Side-chain replacements in a nanobody against translation initiation factor IF-1

The surface this nanobody covers on IF-1 from Actinomycetota is a set of strands and an adjoining loop, where exposed valines lie among acidic residues and an arginine. Nothing here is measured in the lab: both structures and binding effects are computational predictions.

Target sequence: MSEKEQKIEVDGEVVESYKSGMYRIVLDNGHEALGYTAGKMRRYRIKILIGDRIKLELSPYDLTRGRIVYRYRESDGNVAQPPV

Starting nanobody: QVQLVESGGALVQPGGSLRLSCAASGFDVRRGVMRWYRQAPGKEREWVAGMFSRSRYTSYEDSVKGRFTISRDDARNTVYLQMNSLKPEDTAVYYCNVVSRNDYWGQGTQVTVSS

Numbering runs sequentially along each chain and follows no antibody scheme. Each mutant is built on and compared with the parent sequence, meaning the best design so far. Replacements are always in the binder.

1. The first mutant has alanine in place of Phe52, a CDR2 residue lying against target Glu13, Val26, Leu27 and Asp28. Once it is introduced, the nanobody is predicted to bind more tightly, and this becomes the parent sequence. Alanine only grazes target Glu13 and Arg53, while binder Ser59 settles against target Asp28. The ring may have been crowding this partly acidic patch.

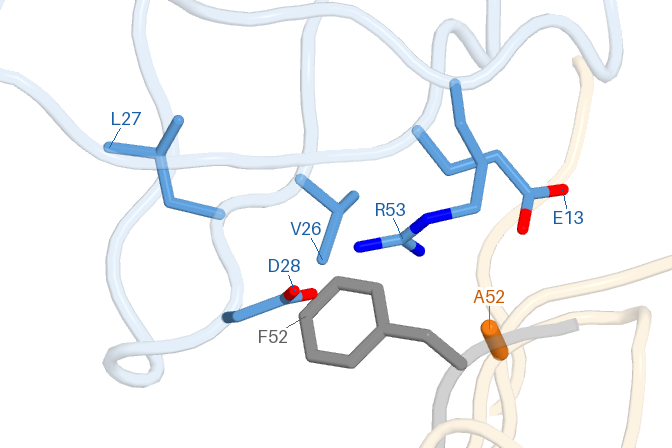
Alanine in place of Phe52 near target Glu13, Val26 and Asp28, with the old side chain gray, the new one orange and target residues blue. These views use one predicted model apiece and draw its polar contacts as dashes; the description keeps to bonds found in a majority of the models.

2. This mutant has glycine in place of Arg56, glutamine in place of Ser59 and tyrosine in place of Arg101. Arg56 pairs with target Glu74, Ser59 hydrogen-bonds to the target's Asp28 backbone, and Arg101 skims target Val15, Glu16, Arg24 and Ile50. Predicted binding goes down sharply. No reliable pose emerges, though removing positive charges near glutamates is a plausible cost.

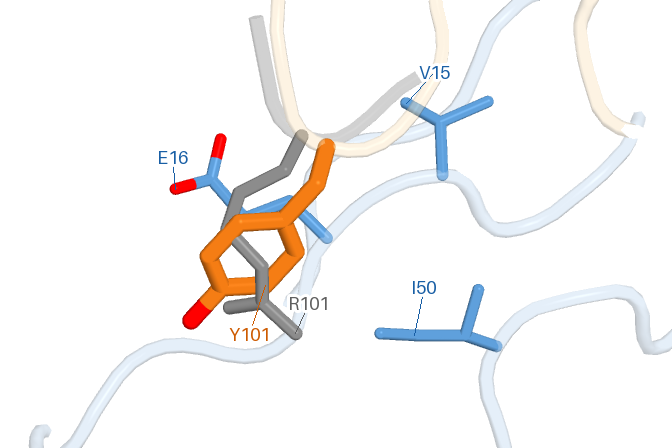
Tyrosine in place of Arg101, laid onto the earlier pose, with target Val15, Glu16 and Ile50.

3. Next is valine in place of Asp103, a CDR3 residue that forms a salt bridge with target Arg24 but also sits near target Glu32. Against the parent sequence, it loses on predicted affinity. Its placement is uncertain, but the salt bridge probably outweighs any repulsion from the glutamate.

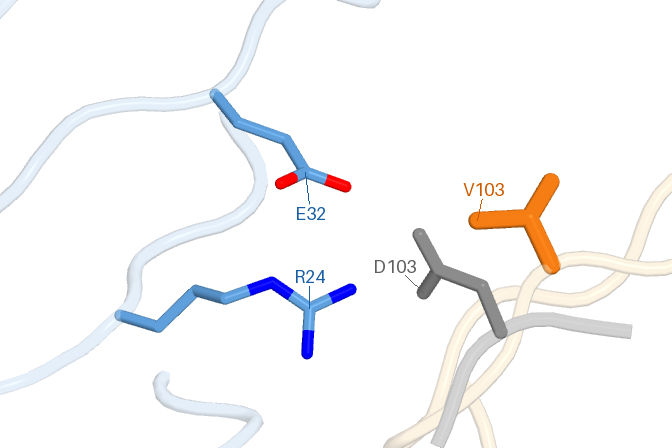
Valine in place of Asp103, with target Arg24 and Glu32.

4. Here we have valine in place of Ser100, which brushes target Val15 and Arg24 from CDR3. The mutant is expected to fall short of the parent sequence. Valine finds no lasting target contact, so its extra hydrophobicity apparently buys nothing.

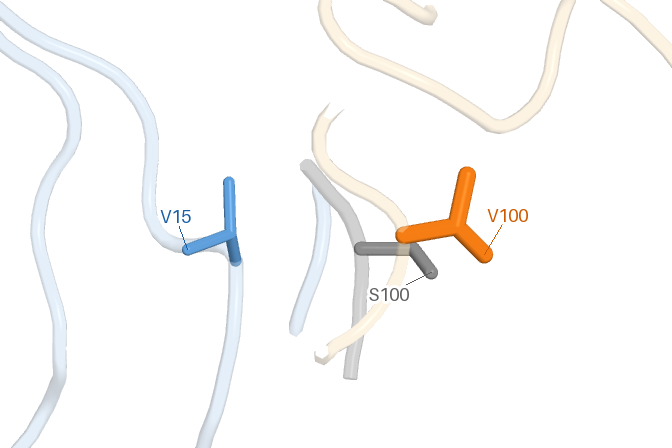
Valine in place of Ser100, with target Val15.

5. CDR3 takes phenylalanine in place of Val99, tyrosine in place of Ser100 and phenylalanine in place of Arg101. Val99 rests on target Val15 and Val26, while the other two touch the target lightly. The predicted call is greatly reduced binding. The model cannot place this mutant confidently; a run of rings may be too bulky, but none can be blamed individually.

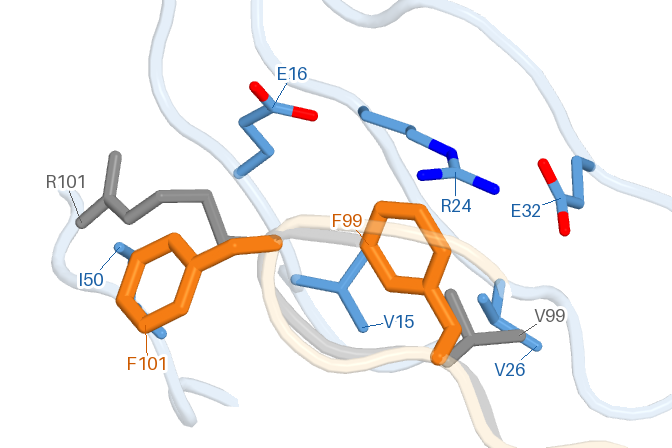
Phenylalanines in place of Val99 and Arg101, laid onto the earlier pose, with target Val15, Glu16, Arg24 and Val26.

6. This one has histidine in place of Tyr57, tyrosine in place of Ser100 and lysine in place of Asn102. Tyr57 leans on target Arg53 and Val79, Ser100 brushes the target, and Asn102 has no regular partner. With these introduced, the modelled binder is tighter and becomes the parent sequence. His57 hydrogen-bonds to target Asp28 and still meets Arg53, Tyr100 reaches target Ile50, and Lys102 grazes target Arg24.

Elsewhere, binder Arg54 gains contact with target Gly51 and a salt bridge to Asp52. Binder Val33 shifts from target Val26 to Val15, Val99 also leaves Val26, and Ser59 loses its hydrogen bond. The new contacts seem to outweigh the losses, though no single replacement can take the credit.

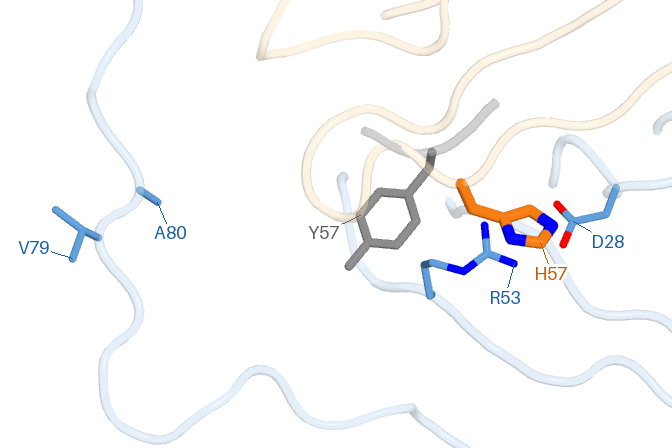
Histidine in place of Tyr57, with target Asp28, Arg53 and Val79.

7. Now come methionine in place of Arg31, arginine in place of Ser59 and tryptophan in place of Arg101. Arg31 in CDR1 has no steady partner, and Ser59 touches target Asp28. Arg101 by now has a backbone hydrogen bond with target Val15, a salt bridge with Glu16 and contact with Ile50. Computed binding drops steeply. There is no dependable pose, but tryptophan cannot supply that salt bridge, which may contribute.

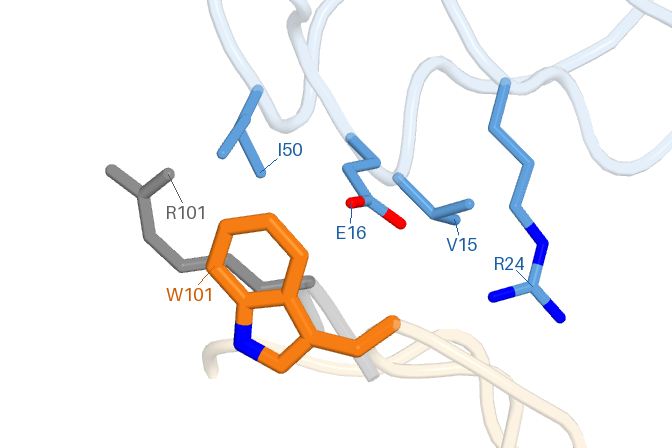
Tryptophan in place of Arg101, with target Val15, Glu16, Arg24 and Ile50.

8. This mutant carries glycine in place of Lys102, which only just reaches target Arg24. Against the parent sequence, it loses heavily on predicted affinity. Glycine makes no steady contact, binder Tyr100 leaves target Ile50, and binder Arg101 loses its backbone bond to Val15 and its packing against Glu16. A flexible glycine probably loosens the CDR3 shape that presents those neighbours.

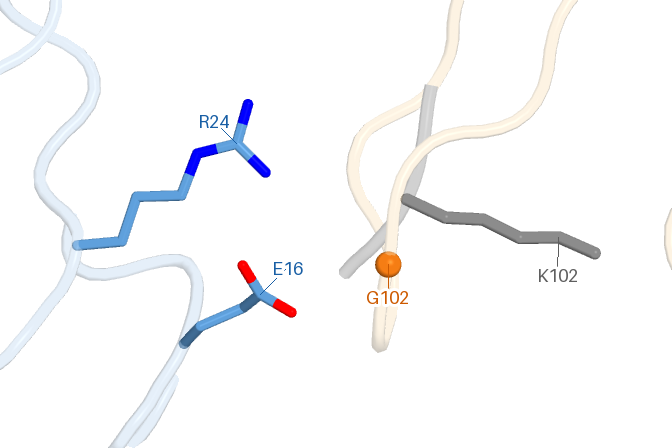
Glycine in place of Lys102, with target Glu16 and Arg24.

9. Here the binder has glutamate in place of its own Asp28, leucine in place of Ser59 and lysine in place of Arg101. The CDR1 aspartate has no regular partner, Ser59 meets the target's Asp28, and Arg101 holds target Val15, Glu16 and Ile50. The mutant is expected to fall far short of the parent sequence. Without a trustworthy pose the cause is unclear, but keeping a positive charge at 101 is not enough in this combination.

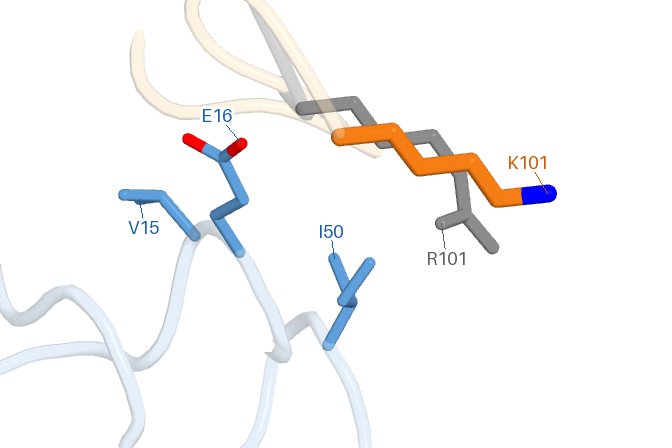
Lysine in place of Arg101, with target Val15, Glu16 and Ile50.

10. Next come isoleucine in place of binder Asp28, tyrosine in place of Arg54 and glycine in place of Tyr100. The aspartate sits idle, Arg54 bonds to the target's Gly51 backbone and pairs with Asp52 and Glu74, and Tyr100 covers target Ile50. The prediction is much weaker binding. No clear pose results; giving up both the charge pairing and the aromatic contact is a likely cause.

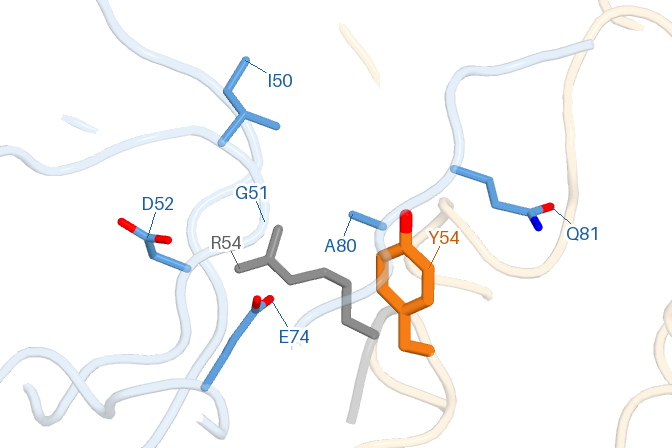
Tyrosine in place of Arg54, laid onto the earlier pose, with target Gly51, Asp52 and Glu74.

11. This mutant restores phenylalanine in place of Ala52, which lightly touches target Glu13 and Arg53. Once it is introduced, the binder is predicted to be weaker. The ring regains its original contacts, but binder Arg54 loses its bond to target Gly51, Ser59 its packing on Asp28, and Arg101 its packing on Glu16. As in the first mutant, bulk here seems to keep other residues from seating.

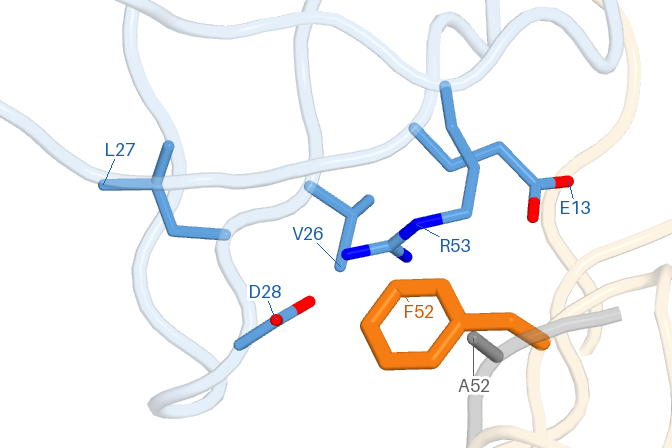
Phenylalanine in place of Ala52, with target Glu13, Val26, Leu27 and Asp28.

12. Now it is aspartate in place of Ser59, at the CDR2 position next to target Asp28. Predicted binding goes down a long way. The model settles on no pose, and repulsion between neighbouring carboxylates is the natural suspect.

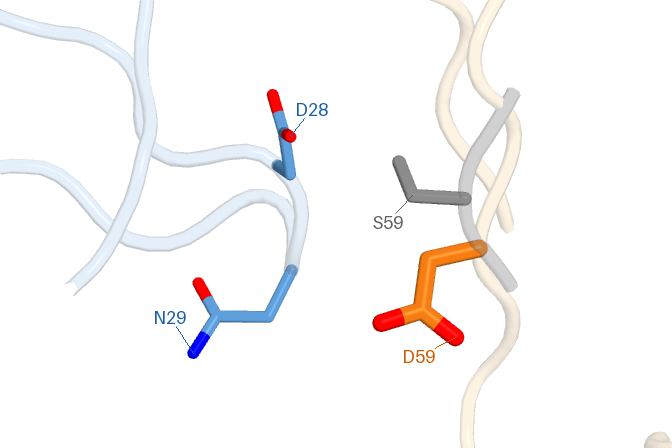
Aspartate in place of Ser59, with target Asp28 and Asn29.

13. The same position takes glycine in place of Ser59, removing the side chain that meets target Asp28. Against the parent sequence, this loses on computed affinity. Glycine hardly reaches the aspartate, and binder Arg54 no longer lies against target Gly51, suggesting that CDR2 sits less snugly.

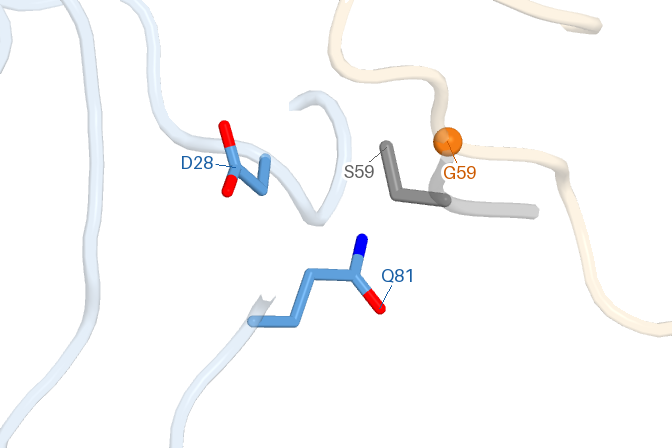
Glycine in place of Ser59, with target Asp28 and Gln81.

14. With alanine in place of Ser59, the side chain facing target Asp28 loses just its hydroxyl. The mutant is expected to bind less well than the parent sequence. Alanine keeps the contact, so the contact pattern doesn't explain the result. A small, neutral, polar group may simply suit this spot best.

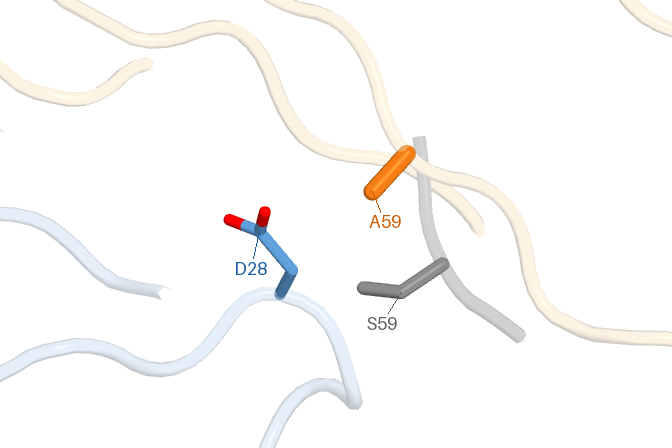
Alanine in place of Ser59, with target Asp28.

15. This mutant has valine in place of Ala52, asparagine in place of Arg101 and arginine in place of Lys102. Ala52 and Lys102 make only glancing contacts, whereas Arg101 engages target Val15, Glu16 and Ile50. The predicted call is a large reduction in binding. The pose is uncertain, and either added bulk at 52 or the missing salt bridge could contribute.

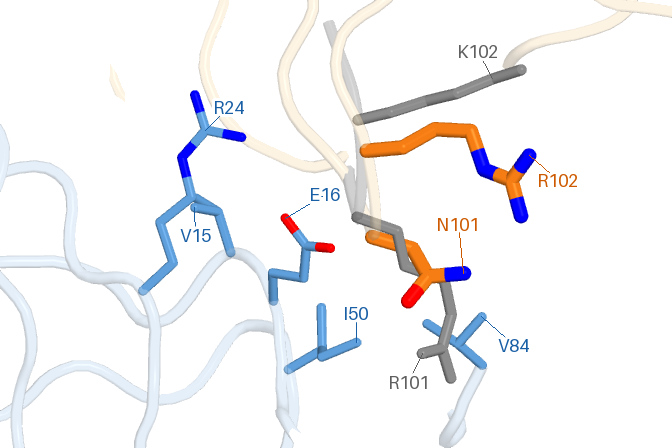
Asparagine in place of Arg101 and arginine in place of Lys102, with target Val15, Glu16, Arg24 and Ile50.

16. Here is serine in place of Met34, a CDR1 residue with no steady target contact. Once it is introduced, the modelled binder becomes tighter, and this is the new parent sequence. Serine has no partner either, but neighbouring Arg35 now rests on target Val26. Position 34 usually points into a nanobody's core, so the effect is probably an indirect shift of nearby residues.

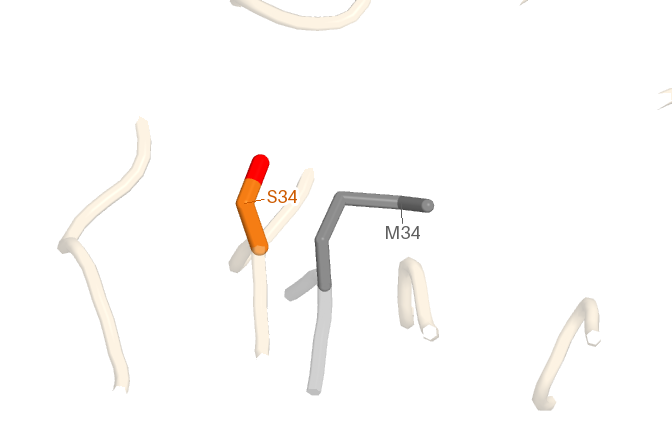
Serine in place of Met34, with no target residue near enough to be drawn.

17. This one has isoleucine in place of Val33, glycine in place of Ser53 and arginine in place of Lys102. Val33 sits on target Glu13 and Val15, Ser53 bonds to Glu13 through both backbone and side chain, and Lys102 skims target Arg24. Predicted binding falls sharply. Ile33 additionally reaches target Val26 while binder Arg35 loses it, Gly53 keeps only the backbone bond, and Arg102 still just grazes Arg24. The missing hydroxyl is a plausible cause, though it isn't tested alone.

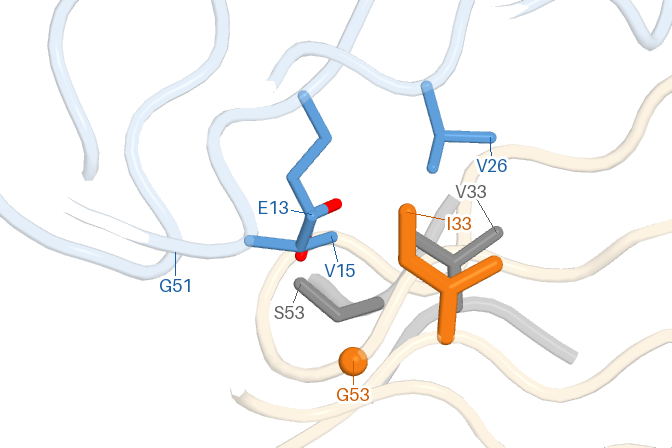
Isoleucine in place of Val33 and glycine in place of Ser53, with target Glu13, Val15 and Val26.

18. This mutant has tryptophan in place of Arg54, aspartate in place of His57 and tyrosine in place of Arg101. Arg54 pairs with target Asp52 and Glu74, His57 bonds to target Asp28, and Arg101 pairs with target Glu16. Against the parent sequence, it loses badly on predicted affinity. Trp54 lies on target Ala80 and Pro83, Asp57 forms a salt bridge with target Arg53, and Tyr101 keeps Val15 and Ile50 but not Glu16. The new contacts apparently cannot make up for abandoning these acidic residues.

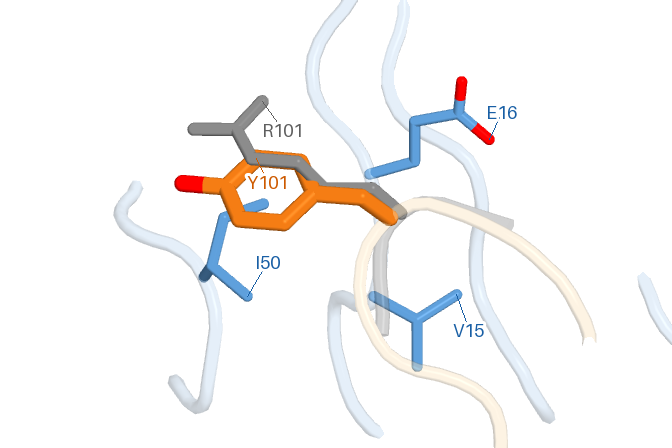
Tyrosine in place of Arg101, with the old binder laid onto the new pose, near target Val15, Glu16 and Ile50.

The best design overall is mutant 16, which carries Ser34, Ala52, His57, Tyr100 and Lys102. It has a confidently modelled interface and is predicted to bind far better than the starting nanobody.

Final sequence: QVQLVESGGALVQPGGSLRLSCAASGFDVRRGVSRWYRQAPGKEREWVAGMASRSRHTSYEDSVKGRFTISRDDARNTVYLQMNSLKPEDTAVYYCNVVYRKDYWGQGTQVTVSS

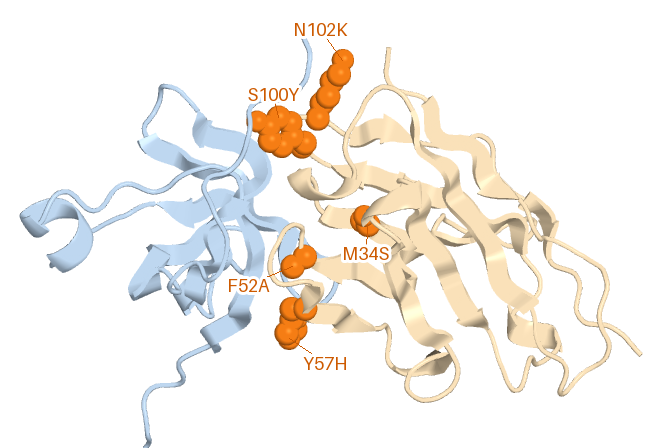
The whole final complex, with the target pale blue, the binder pale orange and side chains that differ from the start as orange spheres.

For this target, the predictions favor complementary charges around a modest hydrophobic patch. Binder Arg54 meets target Asp52 and Glu74, Arg101 meets Glu16, Arg35 meets Glu32, and Asp103 meets Arg24. Binder Ser53 hydrogen-bonds to target Glu13, and His57 and Ser59 to target Asp28, with the Ser59 bond present again in the final model. Binder Val33 and Val99 cover target Val15, Tyr100 covers Ile50, and framework Trp47 lies on Asn29 and Gly30.

The clearest preferences, from single replacements, are for alanine over phenylalanine at binder position 52, serine at 34 and 59, and aspartate at 103. The predictions argue against an acid at 59, valine at 100 and glycine at 102. They also favor keeping Arg54 and Arg101, although those are only ever replaced alongside other residues.